# Antibody variants against an acidic patch of bacterial ferredoxin

The binder, an antibody Fv, covered a surface of bacterial ferredoxin formed by loops and short stretches of helix. Proline, valine, isoleucine, cysteine and alanine gave this patch nonpolar ground to pack against, while aspartates and glutamates made it acidic. All structures and binding changes described here came from computational prediction, and none was measured.

Target sequence: MTYVIAEPCIGVKDGACIDVCPVDCIYTTPEADQMFINPDECIDCAACEPVCPVAAIFAEDQVPAKWEAFKAKNREFFIGKDLNALKEATRLAPKKLKA

Starting design: VH: QVQLVQSGAEVKKPGSSVKVSCKASGGSFSRSTINWVRQAPGQGLEWMGGIIIRRGHTNYAQKFQGRVTITADKSTSTAYMELSSLRSEDTAVYYCARNDYTRERRNNGMFVWGQGTTVTVSS VL: QSVLTQPPSASGTPGQRVTISCSGSSSNIGRYPVNWYQQLPGTAPKLLIYDNNKRPSGVPDRFSGSKSGTSASLAISGLQSEDEADYYCAALDPKTAGTVFGGGIKLTVL

Folding the sequences together gives this model.
Amino acid sequence: MTYVIAEPCIGVKDGACIDVCPVDCIYTTPEADQMFINPDECIDCAACEPVCPVAAIFAEDQVPAKWEAFKAKNREFFIGKDLNALKEATRLAPKKLKA
Amino acid sequence: QVQLVQSGAEVKKPGSSVKVSCKASGGSFSRSTINWVRQAPGQGLEWMGGIIIRRGHTNYAQKFQGRVTITADKSTSTAYMELSSLRSEDTAVYYCARNDYTRERRNNGMFVWGQGTTVTVSS
Amino acid sequence: QSVLTQPPSASGTPGQRVTISCSGSSSNIGRYPVNWYQQLPGTAPKLLIYDNNKRPSGVPDRFSGSKSGTSASLAISGLQSEDEADYYCAALDPKTAGTVFGGGIKLTVL
């Protein structure tokens, strides 16, 4: 099982989730509209969920029905991407877009 | 074999500080979280705080915020917990505990524990 | 002052199946995975169950975990004298994104 970042993250990209992820599996880019959790790296520890200021993060089995599509959006973000490049892009991407 | 070895027992006066070390061997220290958990005599387990080694991120239980400092030294694979302004109520066994994450296991528990360090606070 | 509540003690006889409970709320156990720790007398705790129902390598399959709603359970089948220990549930504390332990339960094997 994994965690999913859903619609409330769009346009916010706070970044607190990245700071608490013990396996560093949360990514974005300057161009991306949200943060994304790599389901292949996630360890199901839940630490990212309570720190999100807009409550955008859910366990996969707790994602509201209206946001079901975000399960695929998070997974599909990683298709064809080099994770090392994504780590650098995540570091460089602007955060806290609605502070 | 993954192991955590802690520094030896300490006797401290009220108002002083104690710094306990936790040396890790085996596994990847940089891909781990070190937690500190204490247990007063006859009492249960109490989480104090932890550090995510890769990012240096710390978090603390509300009860200990402002009195506890957790640090790590990657070059020696050692974590430290320092507790200041000691009181008699701080008499306890202090444990370090480690999560070693692998993709295959996805183990999010405190899998490895140190032997414990007894800290006695008395005048 | 644990937010996870466990009865203070339980008992059983060798060969029996016993169930140890942990009660929380919708803000902790209802949302977050539960881990279980065993502490034998005079020793450090040992991880027994993680992620509600998964066993680490070396933990016998007579130990099993489950979660329903705001409660978690640890079941021990084929109870043995060496199972006499304290058992702690643990879950994420949303206030700190850290760990909170239950108060612990002393299991006596008669």

The prefixes H: and L: mark the binder's heavy and light chains, and unprefixed residues belong to the target. Numbering runs sequentially along each chain and follows no antibody scheme.

At the start, H:Tyr101 in CDR-H3 lay against Pro22, Val23 and Ile43, while H:Arg55 in CDR-H2 formed salt bridges with Asp19 and Asp24. The light chain covered Ala46, Ala47, Glu49 and Pro50. Each mutant was made from the incumbent, the best design so far, and compared with it.

## 1. H:Y101R and L:L92V

Combining H:Y101R with L:L92V sharply reduced predicted binding. H:Tyr101 had covered Pro22, Val23 and Ile43, and L:Leu92 in CDR-L3 had rested on Ala46, Ala47 and Pro50. The mutant could not be placed reliably, so its contacts were unknown. A charge on one nonpolar patch and a shorter side chain on the other were both plausible costs.

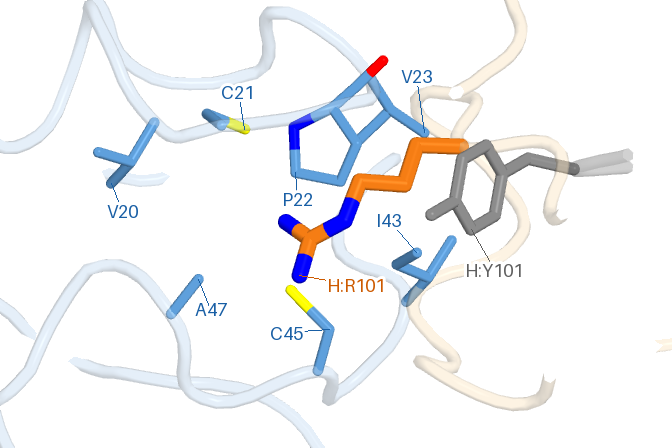
H:Y101R overlaid on the earlier pose near Pro22, Val23 and Ile43, with the old side chain gray, the new one orange and target residues blue. Dashes in these pictures mark polar contacts in a single prediction; the text follows the consensus of the predictions, so the two can differ.

## 2. H:T33S and H:Y101I

Predicted binding fell with H:T33S and H:Y101I. H:Thr33 in CDR-H1 had only grazed Pro22, so losing the broad ring of H:Tyr101 seemed the likelier cause. The mutations were not separated, however, and no dependable pose emerged.

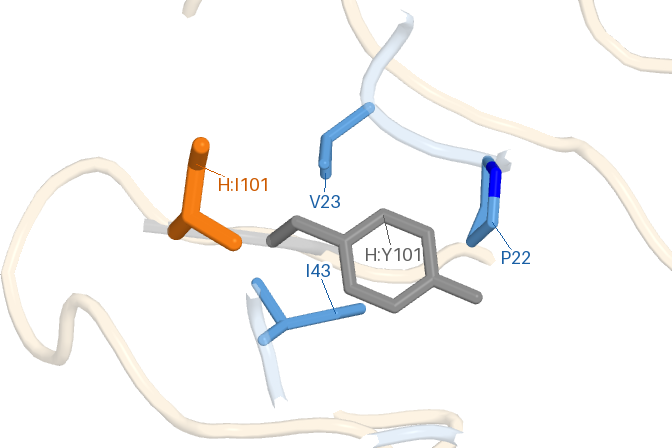
H:Y101I beside target residues Pro22, Val23 and Ile43.

## 3. H:Y101I and L:L92V

Pairing H:Y101I with L:L92V greatly reduced predicted binding and left the binding geometry uncertain. Both replacements were hydrophobic, but their shorter, beta-branched shapes may have fitted poorly around Pro22 and Ala46. The loss exceeded that of mutant 2, suggesting that, alongside H:Ile101, L:L92V cost more than H:T33S.

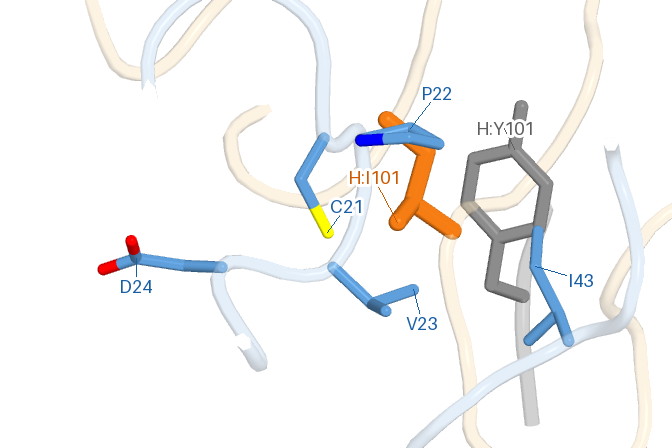
H:Y101I superimposed on the earlier pose, near Pro22, Val23 and Ile43.

## 4. H:R103N and L:L92F

The mutant carrying H:R103N and L:L92F showed a large drop in predicted binding. H:Arg103 in CDR-H3 had made no consistent contact, though its charge may have suited the acidic surface. Phenylalanine may also have been too bulky where L:Leu92 met Ala46, Ala47 and Pro50. Without a trustworthy pose, neither idea could be checked.

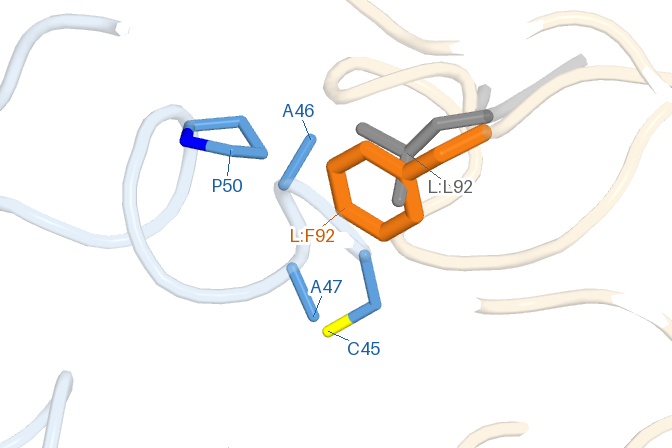
L:L92F laid over the earlier pose, with Cys45, Ala46, Ala47 and Pro50.

## 5. H:N107G

H:N107G, in CDR-H3, greatly improved predicted binding, and this mutant became the incumbent. H:Asn107 had had no stable partner, whereas the backbone of H:Gly107 hydrogen-bonded to that of Ile43. Neighbouring H:Arg106 also gained packing against Ile43.

Glycine can adopt backbone angles that are difficult for other residues, and it probably let the loop settle closer to the target. The gain came despite the loss of H:Asn108's hydrogen bond to the Asp44 backbone, H:His57's contact with Asp19 and L:Leu92's with Ala47.

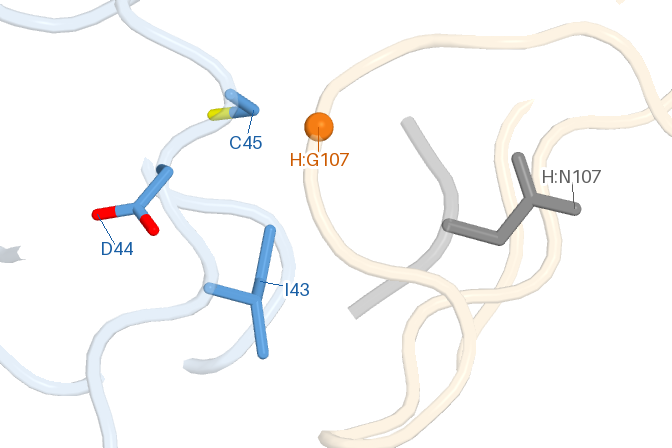
H:N107G near Ile43, Asp44 and Cys45, with the old binder overlaid on the new pose.

## 6. H:T33I and L:Y32F

Together, H:T33I and L:Y32F strongly reduced predicted binding. H:Ile33 packed against Pro22, and H:Tyr101 gained contact with Cys45. In CDR-L1, L:Phe32 still covered Ala46, Glu49 and Pro50 but lacked the hydroxyl that had bonded to Glu49. H:Arg55 also lost Ile18, and L:Arg31 lost a backbone hydrogen bond with Gln62. The added packing apparently could not offset these losses.

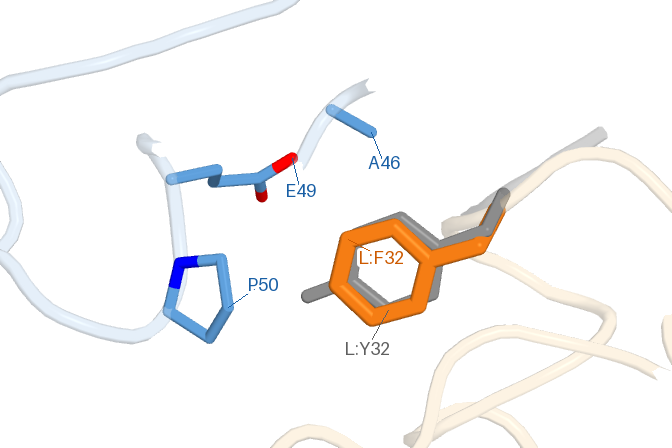
L:Y32F beside Ala46, Glu49 and Pro50.

## 7. L:R31N and L:P94L

With L:R31N and L:P94L, predicted binding dropped steeply. In the incumbent, L:Arg31 had made the backbone hydrogen bond with Gln62, and L:Pro94 had only brushed Pro50. No reliable complex was obtained. Removing a positive charge near acidic residues, or freeing CDR-L3 from proline's constraint, could have contributed.

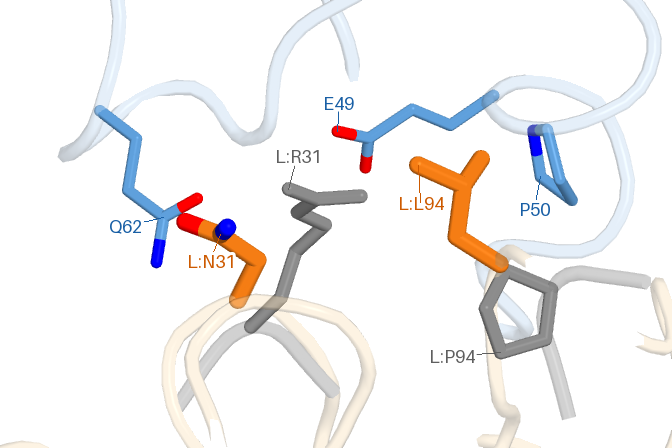
L:R31N and L:P94L with Glu49, Pro50 and Gln62.

## 8. H:G107W

H:G107W reduced predicted binding by a wide margin. The tryptophan kept the backbone hydrogen bond with Ile43 and added packing against Pro22, Ile43 and Cys45, while H:His57 regained Asp19. However, H:Arg106 lost its bonds to the backbones of Met1 and Cys42, and L:Arg31 lost its bond with Gln62. Accommodating the large ring seemed to disturb the surrounding polar contacts.

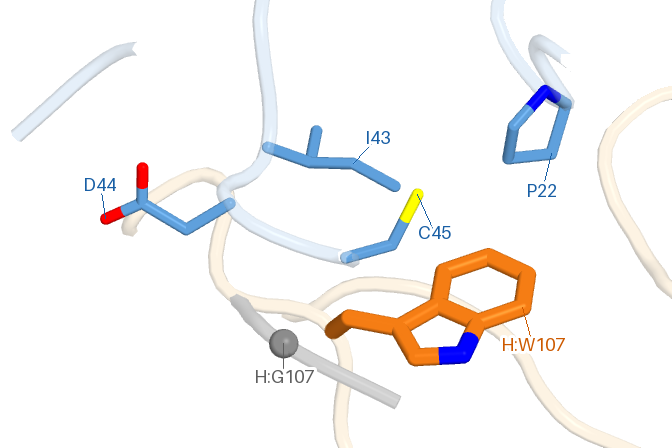
H:G107W among Pro22, Ile43, Asp44 and Cys45.

## 9. H:G107F

Predicted binding was reduced by H:G107F. The phenylalanine found no lasting contact, and the Ile43 backbone bond disappeared. H:Arg106 gave up its bonds to Met1 and Cys42 and its salt bridge with Asp44, bonding to the Glu41 backbone instead. H:Asn108 and H:His57 recovered their earlier contacts with Asp44 and Asp19.

Glycine had now outranked asparagine, tryptophan and phenylalanine, consistent with a loop that fitted best without a side chain here. The contacts did not explain why phenylalanine cost less than tryptophan.

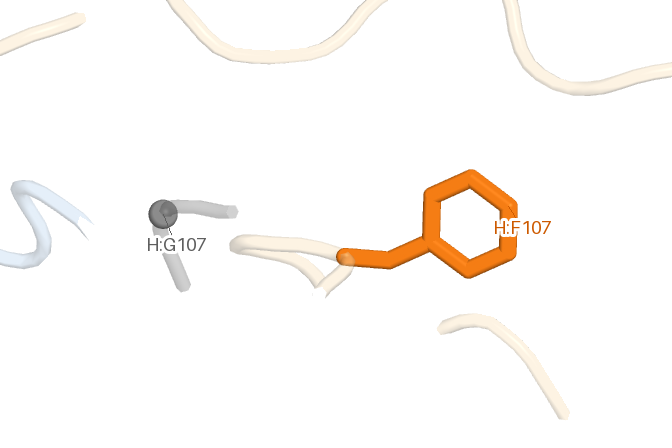
H:G107F with the old binder overlaid on the new pose and no target residue close enough to draw.

## 10. H:H57V and L:L92F

A large reduction in predicted binding followed H:H57V and L:L92F. H:His57 in CDR-H2 had rested against Val20, and L:Leu92 against Ala46, but their replacements could not be located with confidence. Every mutant that changed L:Leu92 had fared badly, hinting at a preference for leucine's shape, although each also carried a second mutation.

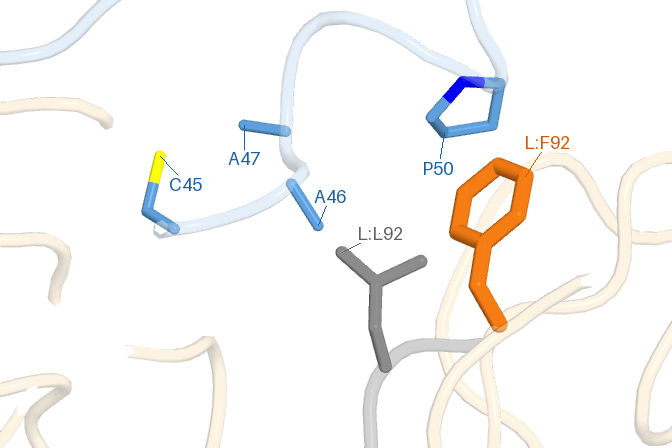
L:L92F near Cys45, Ala46, Ala47 and Pro50.

## 11. H:R55Y and L:R31N

Introducing H:R55Y and L:R31N severely reduced predicted binding. H:Arg55 had lain along Ile18 and formed a salt bridge with Asp24, while L:Arg31 had bonded with Gln62. The new pose was unresolved, but removing two positive charges plausibly weakened attraction to this acidic surface.

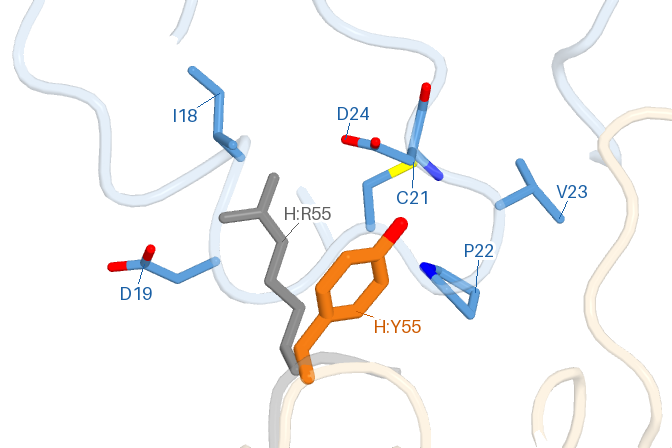
H:R55Y placed on the earlier pose, near Ile18, Asp19 and Asp24.

## 12. H:I52V and H:R54Y

The CDR-H2 mutations H:I52V and H:R54Y improved predicted binding, and both were carried forward with H:Gly107. H:Arg54 had only skimmed Pro22 and Asp24, whereas H:Tyr54 packed against Asp24 and hydrogen-bonded to it. The smaller H:Val52 kept Pro22 but lost Val20, and H:Arg55 gained packing against Asp19. A well-placed tyrosine may have served Asp24 better than a loosely held arginine, though the valine's share was not isolated.

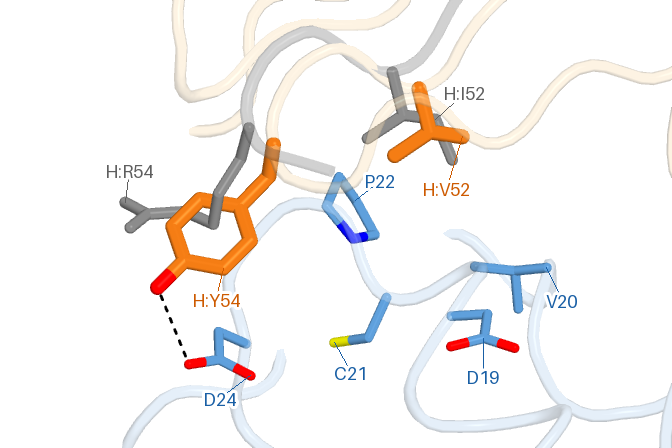
H:I52V and H:R54Y with Asp19, Val20, Pro22 and Asp24.

## 13. H:R31N and L:Y32F

Predicted binding fell far below the incumbent's with H:R31N and L:Y32F. H:Arg31 in CDR-H1 had packed against Val23 and bonded to its backbone, while the shorter H:Asn31 merely grazed Pro22. L:Phe32 retained packing against Ala46 and Glu49 but lost the Glu49 hydrogen bond. That loss, shared with mutant 6, suggested that the hydroxyl mattered, although it was never removed alone.

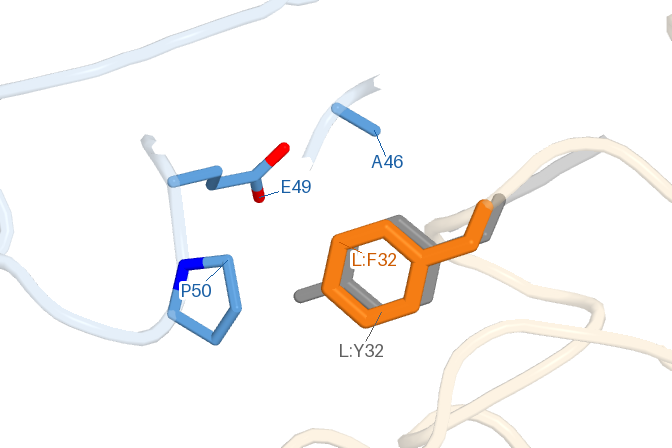
L:Y32F with target residues Ala46, Glu49 and Pro50.

## 14. H:Y101F and L:R31L

H:Y101F with L:R31L left predicted binding much reduced. H:Phe101 stayed on Pro22 and Ile43, exchanging Cys45 for Val23. L:Arg31 had held a salt bridge with Glu49 and a backbone hydrogen bond with Gln62, but L:Leu31 kept only a faint contact with Gln62. The light-chain losses offered the more obvious explanation, without excluding a role for the H:Tyr101 hydroxyl.

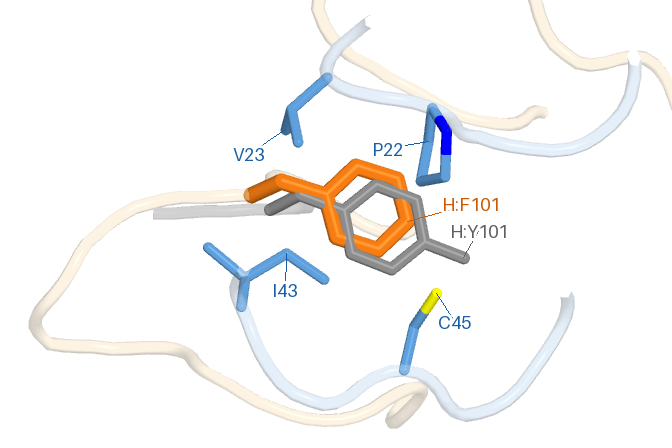
H:Y101F beside Pro22, Val23, Ile43 and Cys45.

## 15. H:R103K and L:P33R

Predicted binding improved with H:R103K and L:P33R, and both entered the incumbent. H:Arg103 had by this stage formed hydrogen bonds to the backbones of Asp40 and Cys42, which H:Lys103 preserved. L:Pro33 in CDR-L1 had made no persistent contact, and L:Arg33 only just reached Met1 and Asp44. Extra positive charge near Asp44 may have helped, but these small contact changes did not clearly explain the gain.

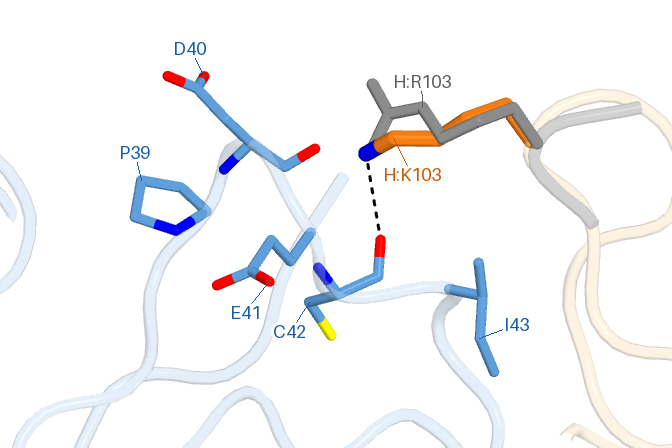
H:R103K beside the target loop from Pro39 to Ile43.

## 16. H:K103R and H:N108V

The reversion H:K103R, combined with H:N108V, greatly reduced predicted binding. H:Arg103 lost the lysine's bonds to Asp40 and Cys42 and scarcely reached Asp40, while H:Val108 packed against Cys45 as asparagine had. H:Arg106 traded its Met1 backbone bond for one to Pro39, and H:Arg55 lost Ile18. Because H:Arg103 had bonded to Asp40 and Cys42 in the previous incumbent, the valine may have shifted the loop.

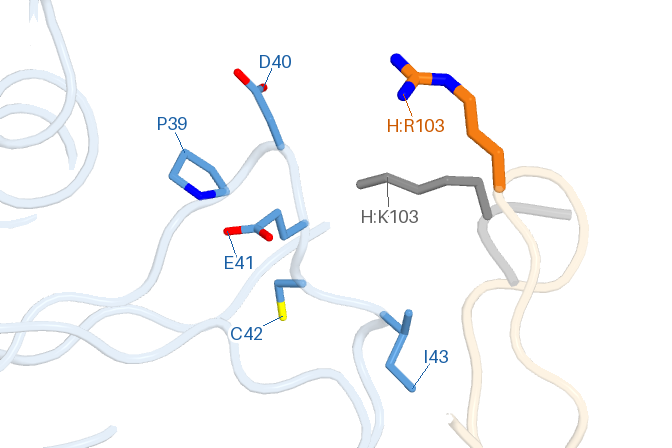
H:K103R near Pro39, Asp40, Glu41, Cys42 and Ile43.

## The best design and what the target favored

Mutant 15 ranked highest, with predicted binding greatly improved over the start. It carried H:I52V, H:R54Y, H:R103K, H:N107G and L:P33R.

Final design: VH: QVQLVQSGAEVKKPGSSVKVSCKASGGSFSRSTINWVRQAPGQGLEWMGGIVIYRGHTNYAQKFQGRVTITADKSTSTAYMELSSLRSEDTAVYYCARNDYTKERRGNGMFVWGQGTTVTVSS VL: QSVLTQPPSASGTPGQRVTISCSGSSSNIGRYRVNWYQQLPGTAPKLLIYDNNKRPSGVPDRFSGSKSGTSASLAISGLQSEDEADYYCAALDPKTAGTVFGGGIKLTVL

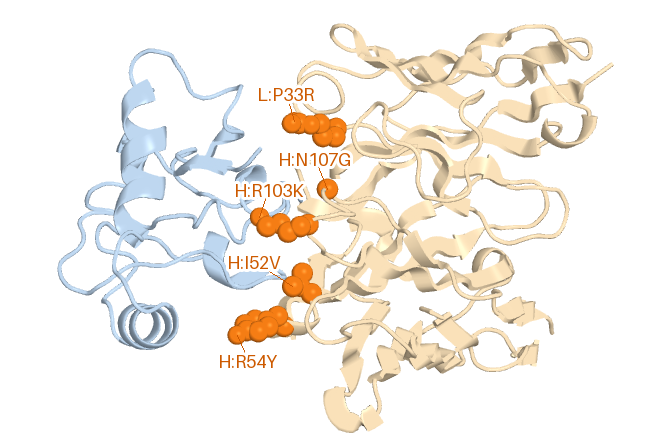
The final complex, with the target pale blue, the binder pale orange and side chains that differ from the start as orange spheres.

The predictions favored a CDR-H3 that combined aromatic packing with hydrogen bonds to the target's backbone. H:Tyr101 covered Pro22, Ile43 and Cys45, and the long, basic H:Lys103 and H:Arg106 between them reached the backbones of Met1, Asp40 and Cys42. H:Gly107 bonded to Ile43, with H:Asn108 beside it on Cys45. Only the glycine preference was established by single mutations, and the others were inferred from pairs and contacts.

Around that loop, the predictions favored positive charges and tyrosine hydroxyls facing carboxylates: H:Tyr54 and H:Arg55 at Asp24, and L:Arg31 and L:Tyr32 at Glu49. H:Arg31 held Val23, while the moderately sized H:Val52, H:His57 and L:Leu92 covered Pro22, Val20 and Ala46, respectively.

The predictions argued against bulk at H:Gly107, removing the ring of H:Tyr101 or the hydroxyl of L:Tyr32, resizing L:Leu92, and neutralizing arginines that were firmly engaged with the target. Extra nonpolar packing was disfavored when it came at the expense of the surrounding hydrogen bonds.